User: The target is a Nudix hydrolase domain-containing protein from Bacteroidota.

Target sequence: MTKRFNIRVYALISNGAGEILVSDEMRHGRAFTKFPGGGLEWGEGLKTALERELMEELGLACQVGRLFYVNDFFQASAFRAEDQLLSFYYEASTIDPSGIPATQHAYPLLEEGEKFRWLEVKTIRPEMFTFPIDQVVAAMLRSQPE

Starting minibinder: SIEELRAELRELMMQGPKNPPPQIAAAKDLIRRIRAALADDPDSEELAHLLHNAEFLLWALENGDDPDDPQ

Here is the predicted structure of the unmutated complex.
């Protein structure tokens, strides 16, 4: 059994109207909500990996800014028992937030795949996110005066 | 209390699917208790989200390793 660190990079993308981009995914009939991003690949820096993930997911170039948070507690992957997560969250922006194909509603999801929506930061709650590290980030965003 | 239910779910999710049978039993019990709380407060968005996340945990435990890791 191979124990590994699984390095993840995620984006906190604001639209300038008090909203942040989230991803709803339906996988094998079960839905979850998270921030956009994904795994670091060998040979990438963290920001380069996030730029790649955002291009793949959104089809748009995004500017990756400052590091916002990285978890300082143990968290196992929900999907790979031997993976320990280190998840890096960066502020990010795009010139064209309206170019992101976004839906109006989180649930119910009616089809497999990934959809994006804008979530109001003033009313963000940790439990709106499925995974524990995202929940910590949601709580931090809720507590900021911005 | 919802704080207790929330903390239990976070604890169950922290470990990952290391030993599914007792984890599945714990998740089912947690879901039962969240549903009971939701029956007493059917308009609670917080309890509805918690139920959704607990049902996701049970699904992940029952379906095992996913090489694509969508997290």

All structures and outcomes here are computed predictions, with nothing measured in a lab.

Round 1 changes the binder's R to E at position 6 and M to E at 13 in helix 1, and D to F at loop position 68. R6 and D68 form salt bridges with target E127 and R27, respectively, while M13 contacts target Q75 and P132. Is predicted binding better, worse or the same?

Expert: Far worse, and the binder cannot be placed reliably. Removing the charge pairs and putting an acid beside nonpolar target P132 may both hurt. The starting design remains the parent sequence.

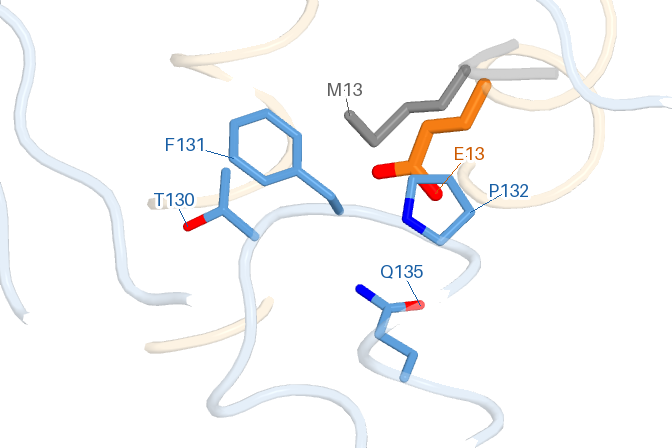
M to E at position 13, with the old side chain gray, the new one orange, and target T130, F131, P132 and Q135 blue. These views use one predicted model apiece and draw its polar contacts as dashes; some don't hold up in repeat predictions, and the text doesn't count them.

User: Round 2 tries M to F at position 13, beside target Q75 and P132, and E to M at 45, a helix 3 site without a steady partner. Would the modelled binder hold on more firmly?

Expert: Yes, it is predicted to, and both mutations enter the parent sequence. F13 keeps the backbone hydrogen bond to target Q75 and rests against A78 as well as P132. M45 finds no partner, so the ring's extra nonpolar contact is the likelier cause, though it is not isolated.

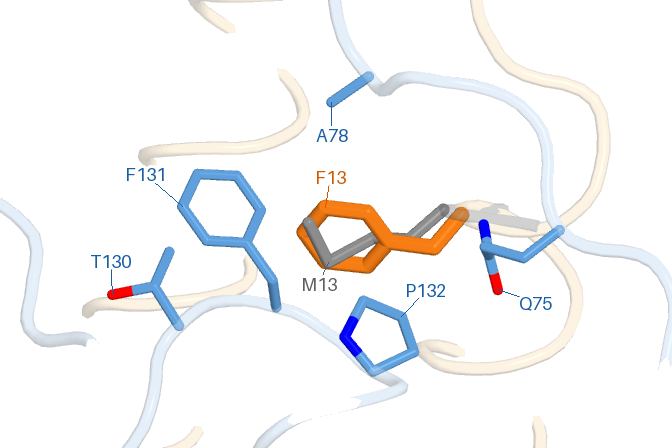
M to F at position 13, with target Q75, A78, T130, F131 and P132.

User: Round 3 makes R to V at position 6 and N to Q at 53 in helix 3. R6 pairs with target E127; N53 hydrogen-bonds to the backbone of target E127 and F129. Does this improve predicted binding, or is it a liability?

Expert: It's a large predicted liability. V6 merely touches target E127, Q53 misses target F129, and binder F13 and M14 lose their bonds to target Q75 and A76. The longer amide may fit poorly, or the missing salt bridge may let helix 1 shift.

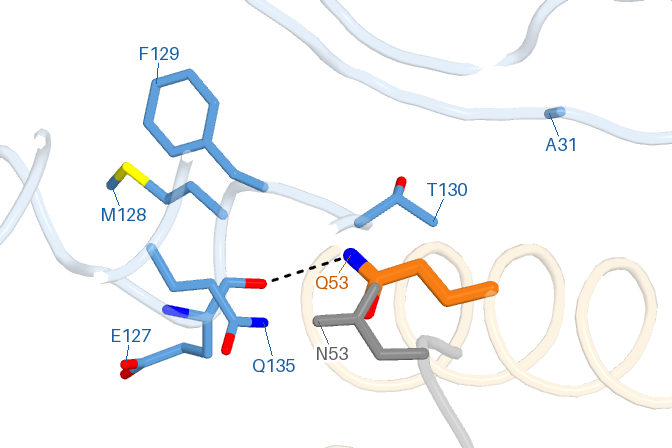
N to Q at position 53, with target E127, M128, F129 and T130.

User: Round 4 combines N to D at position 53 with F to L at 56 in helix 3. N53 bonds to the target backbone, and F56 nestles among target R30, A31, F32, F79, T130 and F131. Does the modelled binder become less sticky?

Expert: Yes, much less sticky in the prediction. D53 bonds to target Y107 and T130 instead, and L56 loses target A31 and T130. Aspartate lacks the amide that donates to backbone carbonyls, which plausibly contributes.

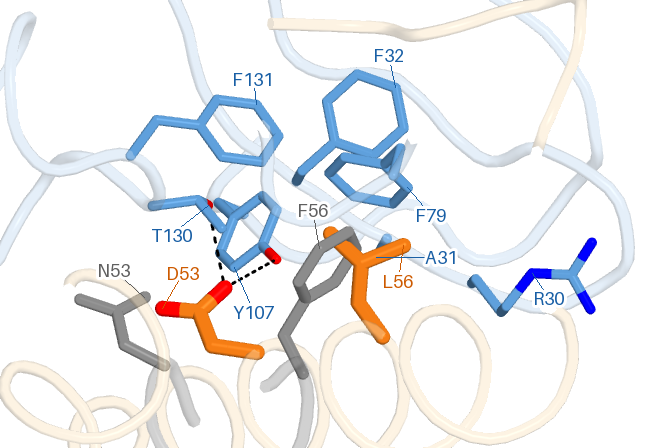
N to D at position 53 and F to L at 56, with target F32, F79, Y107, T130 and F131.

User: Round 5 makes F to L at position 13 and, in the loops, P to M at 17 and Q to L at 71. F13 touches target Q75, A78 and P132, P17 lies along target A78 to A81, and Q71 bonds to target S77. Is predicted binding better, worse or unchanged?

Expert: Far worse, with no trustworthy bound arrangement. Losing the ring, proline's rigidity or the polar tip could each be responsible.

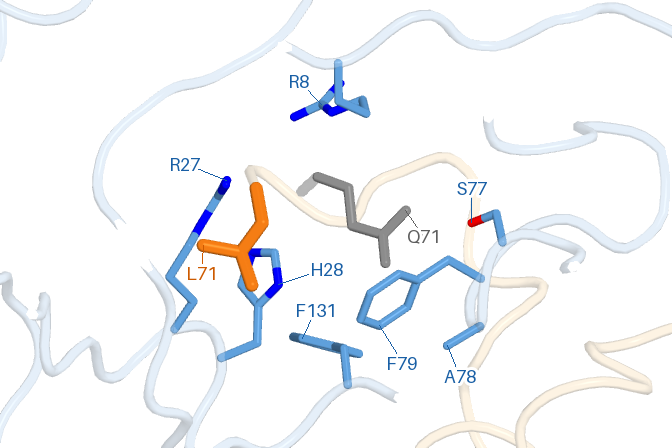
Q to L at position 71, overlaid on the earlier design's pose, with target R8, S77, A78, F79 and F131.

User: Round 6 changes helix 3 with H to N at position 52 and F to V at 56. H52 contacts target A31 and P108; F56 meets the patch around target F32, F79 and F131. Would the predicted hold be firmer?

Expert: No, about as firm as before, so the parent sequence stays. N52 keeps the bond to target A31's backbone. V56 retains target R30, T130 and F131, while binder F13, A60 and D66 gain contacts that may offset the missing ring.

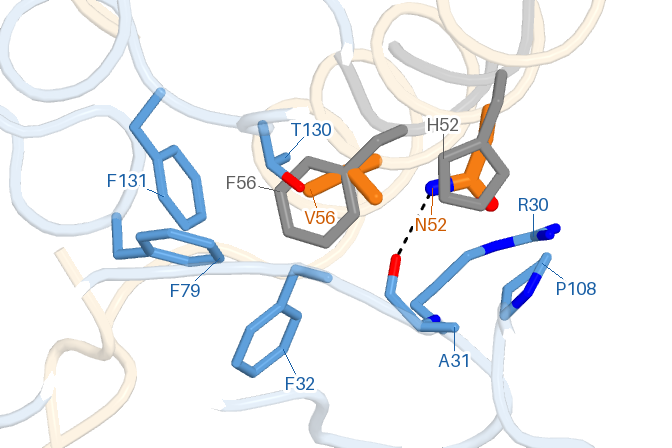
H to N at position 52 and F to V at 56, with target R30, A31, F32, F79, P108 and F131.

User: Round 7 makes M to S at position 14 in helix 1 and K to E at loop position 18. M14 leans on target F74 and bonds through its backbone to Q75 and A76; K18 grazes target A81. Is this a predicted improvement or a liability?

Expert: A large predicted liability. S14 keeps only the bond to target A76, and E18 has no lasting contact. Serine is probably too small to cover target F74, although the charge reversal could also matter.

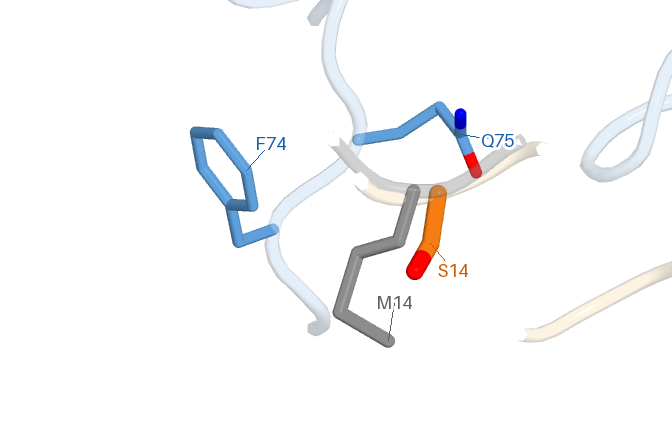
M to S at position 14, with target F74 and Q75.

User: Round 8 is E to W at position 55 in helix 3, where the glutamate just brushes target R30. Does the binder become less sticky in the model?

Expert: Yes, it is predicted to be less sticky. W55 settles against nothing on the target, so the contacts offer little explanation.

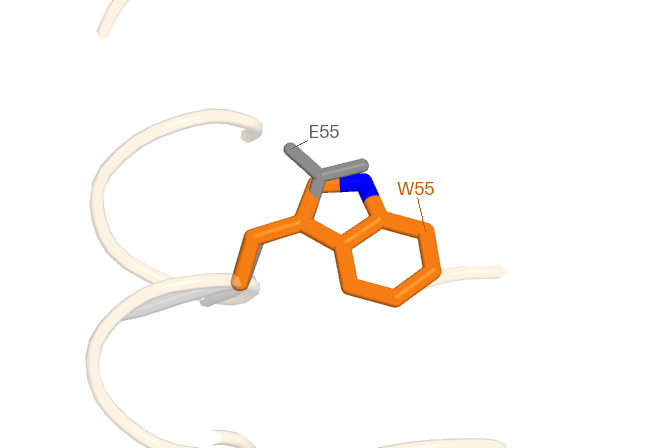
E to W at position 55, with no target residue near enough to draw.

User: Round 9 tries H to N at position 52 alone. H52 bonds to target A31's backbone and touches P108. Is predicted binding better, worse or the same?

Expert: The same, and the mutation is not kept. N52 only skims those residues, while binder A60 gains target A78. The histidine's contacts appear dispensable.

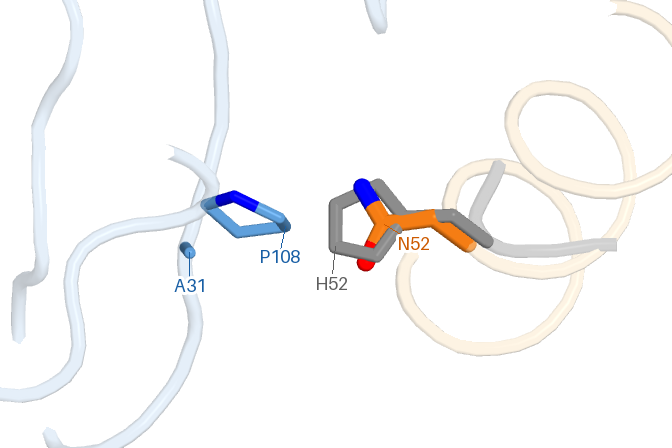
H to N at position 52, with target A31 and P108.

User: Round 10 is E to R at position 46 in helix 3. E46 pairs with target R125 but sits beside the like-charged E127. Would the modelled binder hold on more firmly?

Expert: Yes, the predicted hold is firmer, and R46 joins the parent sequence. It forms a salt bridge with target E127 and lies against R125 despite their shared charge. Complementing the target's acid seems to outweigh that repulsion.

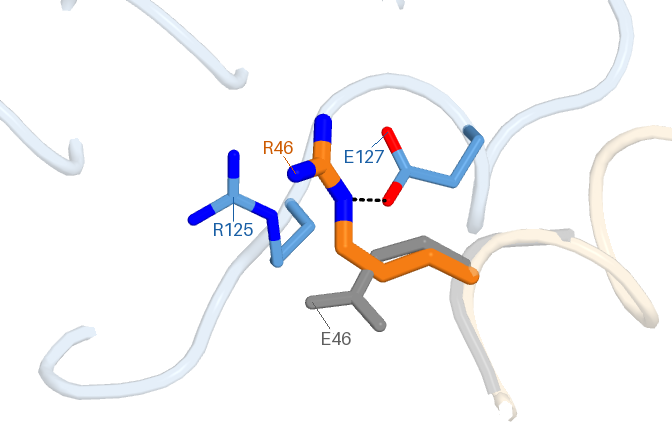
E to R at position 46, with target R125 and E127.

User: Round 11 makes G to V at loop position 16, F to Q at 56 and Q to V at 71. G16 skims the target loop around A76, F56 covers the aromatic patch, and Q71 now bonds to target R8, Y10, K34 and S77. Does this help predicted binding, or is it a liability?

Expert: It's a severe predicted liability, leaving the binder's placement uncertain. A polar group among aromatics, a crowded loop or the lost terminal amide might each contribute.

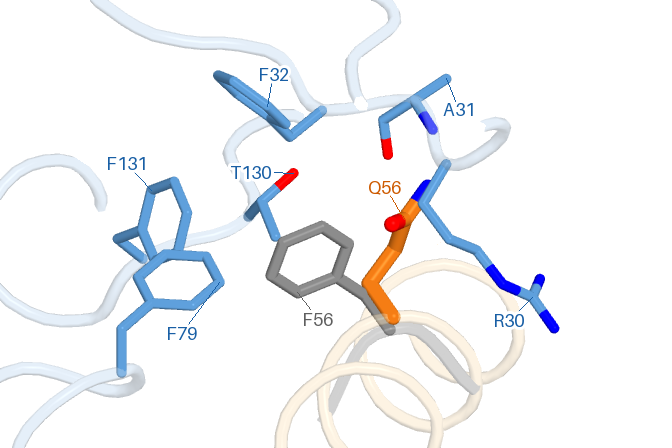
F to Q at position 56, overlaid on the earlier design's pose, with target R30, F32, F79 and F131.

User: Round 12 brings R to F at position 10 in helix 1, plus Q to E at 15 and P to V at 67 in the loops. R10 grazes target F73, P132 and V136, Q15 grazes target F74, A76 and A81, and P67 has no steady partner. Is the modelled binder less sticky?

Expert: No, it is predicted to be stickier, and all three mutations are carried forward. F10 now sits snugly against target F73, P132 and V136, a nonpolar surface suited to a ring. E15 and V67 add no contacts, making F10 the likely but unproven cause.

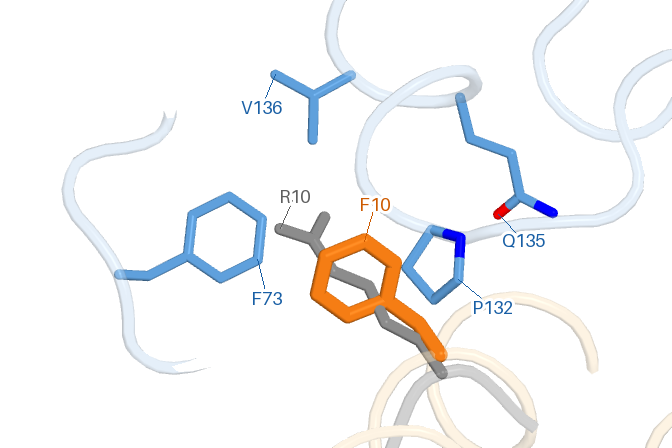
R to F at position 10, with target F73, P132, Q135 and V136.

User: Round 13 is R to N at position 46, where arginine touches target R125 and pairs with E127. Is predicted binding better, worse or the same as the parent sequence's?

Expert: The same, so R46 stays. N46 still touches target E127, and binder R6 takes over the salt bridge. The earlier gain may therefore owe more to removing glutamate than to adding arginine.

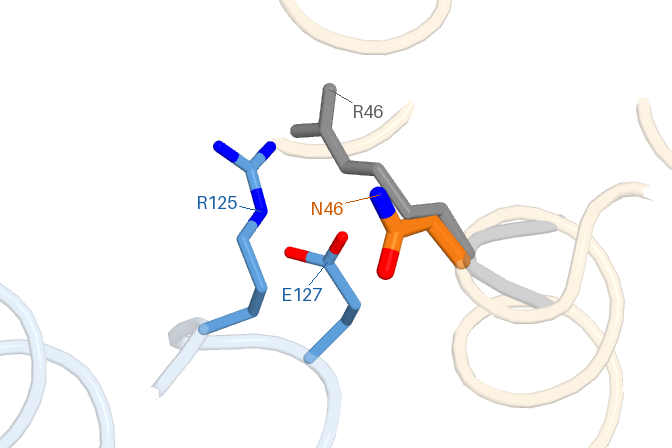
R to N at position 46, with target R125 and E127.

User: Round 14 makes F to M at position 56 and, in the tail loop, D to N at 66 and D to E at 69. F56 occupies the aromatic patch, D66 has no stable contact, and D69 bonds to target R8 and S77. Would the predicted grip be firmer?

Expert: No, far less firm in the model. M56 loses target A31 and F131, N66 stays free, and E69 keeps target S77 but lies against R8 and L85 without the R8 bond. Poorer aromatic packing or a shifted tail could explain it.

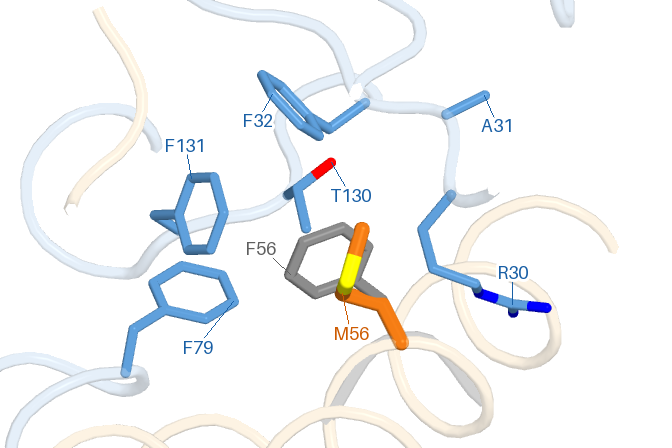
F to M at position 56, with target A31, F32, F79 and F131.

User: Round 15 makes E to R at position 15, P to T at 17 and F to W at 56. E15 brushes target F74, A76 and A81, P17 lines target A78 to A81, and F56 fills the aromatic patch. Is that a predicted gain or a liability?

Expert: A large predicted liability. R15 only grazes target A76, T17 retains just target A78, and W56 trades target R30, A31 and F32 for A78. The bulkier ring may sit awkwardly, and the loop may loosen without proline.

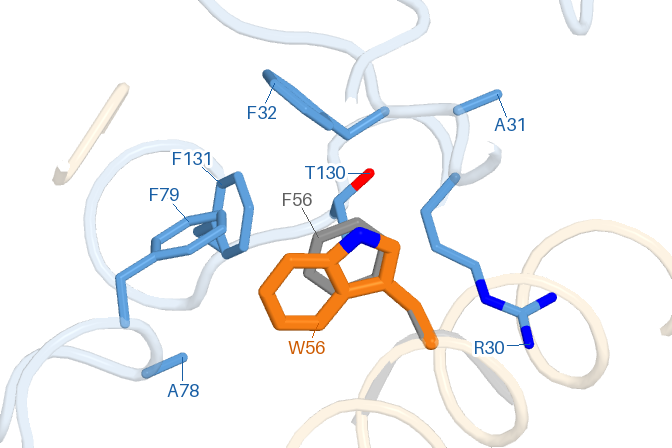
F to W at position 56, with target R30, A31, F32, A78 and F79.

User: Round 16 makes A to G at position 60 in helix 3, D to E at 66 and Q to F at 71. A60 touches target A78 and F79, D66 is unengaged, and Q71 bonds to target Y10, K34, S77 and A78. Does predicted stickiness fall?

Expert: Yes, the modelled binder is less sticky. G60 only brushes target R30, E66 remains unengaged, and F71 moves to target R27, F32 and F79. That packing probably fails to replace the hydrogen bonds, and glycine may weaken the helix.

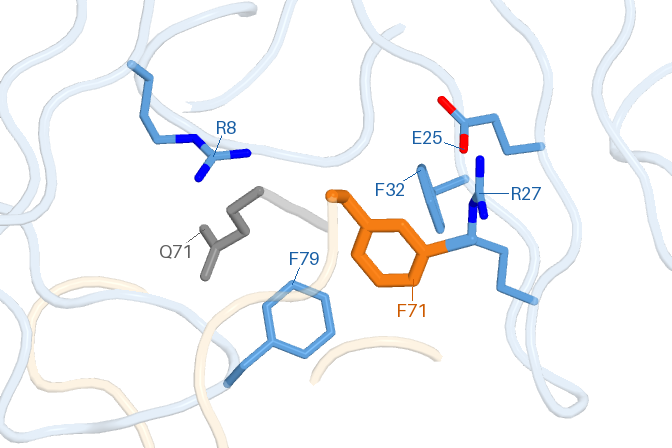
Q to F at position 71, with the old binder overlaid on the new pose beside target R27, F32 and F79.

User: Round 17 makes R to A at position 6, E to Q at 15 and D to E at 68. R6 rests on target P126, E15 skims target F74, A76 and A81, and D68 grazes target R27. Is predicted binding better, worse or the same?

Expert: Worse, even though E68 gains a salt bridge with target R27. A6 loses contact, Q15 only skims target A76, and binder M14 leaves target F74. A shift of helix 1 may outweigh the new charge pair.

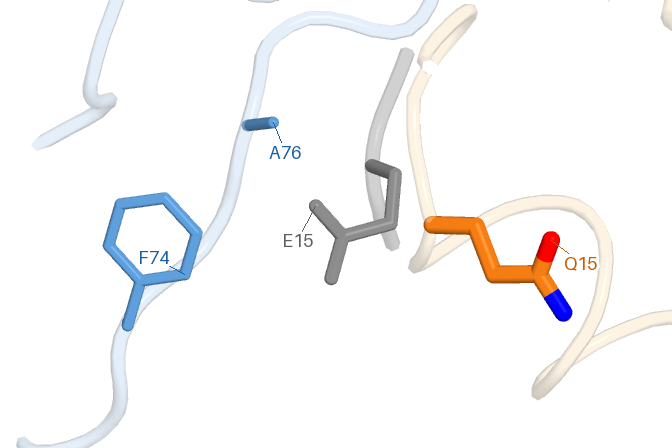
E to Q at position 15, with target F74 and A76.

User: Round 18 pairs E to N at position 55, currently without a partner, with D to E at 68, lightly touching target R27. Would the modelled binder hold more firmly?

Expert: No, less firmly by prediction. Neither new residue engages the target steadily. Binder M14, N53 and D65 lose contacts with target F74, T130 and F79, respectively, which suggests an indirect effect of unclear origin.

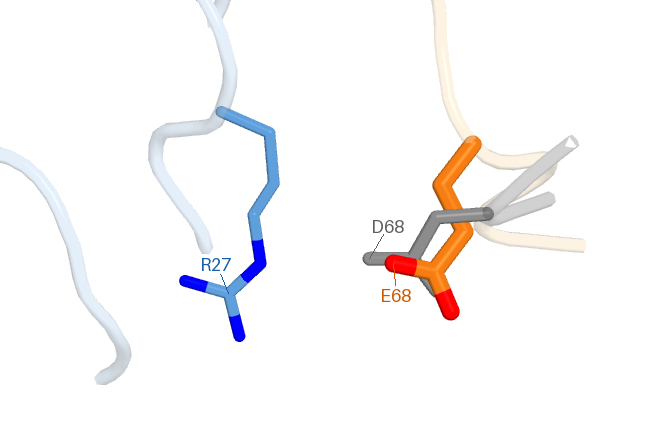
D to E at position 68, with target R27.

User: Round 19 makes F to W at position 10 and F to L at 13. F10 covers target F73, P132 and V136; F13 contacts target Q75, A78, F131 and P132. Does this improve predicted binding, or is it a liability?

Expert: It's a predicted liability. W10 exchanges target F73 for Q135, L13 makes only glancing contacts, and binder M14 loses target F74 and A76. Together, the mutations seem to unseat helix 1.

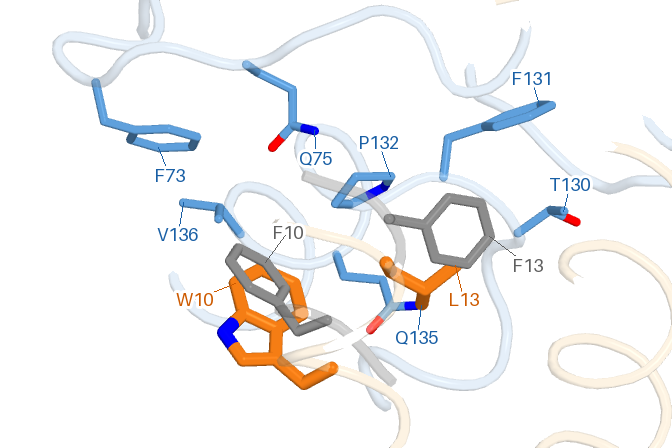
F to W at position 10 and F to L at 13, with target F73, Q75, F131, P132, Q135 and V136.

User: Which design comes out best overall, and what does this target want from a binder?

Expert: The parent sequence from round 12, predicted to bind far better than the start, with a confidently modelled interface. Its new residues are F10, F13, E15, M45, R46 and V67.

Best design: SIEELRAELFELFMEGPKNPPPQIAAAKDLIRRIRAALADDPDSMRLAHLLHNAEFLLWALENGDDVDDPQ

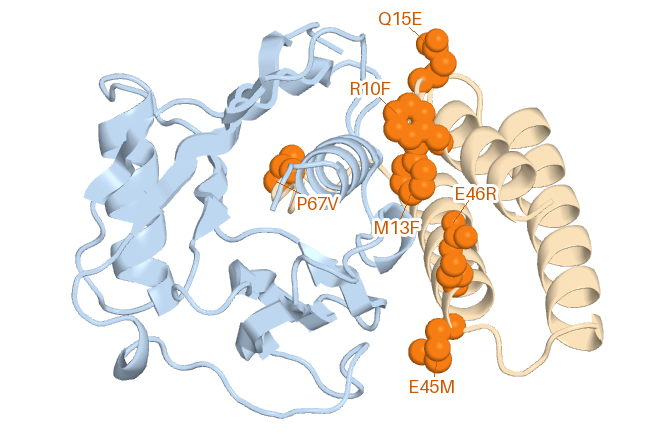
The final complex, with the target pale blue, the binder pale orange and side chains that differ from the start as orange spheres.

The predictions favor a nonpolar face on binder helix 1: phenylalanines at 10 and 13 around target P132, and methionine at 14 against target F74, followed by proline at loop position 17 along target A78 to A81.

On helix 3, they favor arginine or asparagine over glutamate at 46, near target E127, and asparagine at 53 to bond to the target backbone. Phenylalanine at 56 suits the aromatic patch, with binder W59 and A60 also meeting target F79. Position 52 tolerates asparagine, and valine at 56 is tolerated alongside it. In the tail, they favor polar D69 and Q71, both hydrogen-bonded to target S77.

The predictions argue against tryptophan at 55. Variants with L, M, Q or W at 56, Q or D at 53, E or L at 13, serine at 14 or a nonpolar residue at 71 also fare worse, though each carries other mutations that may share the blame.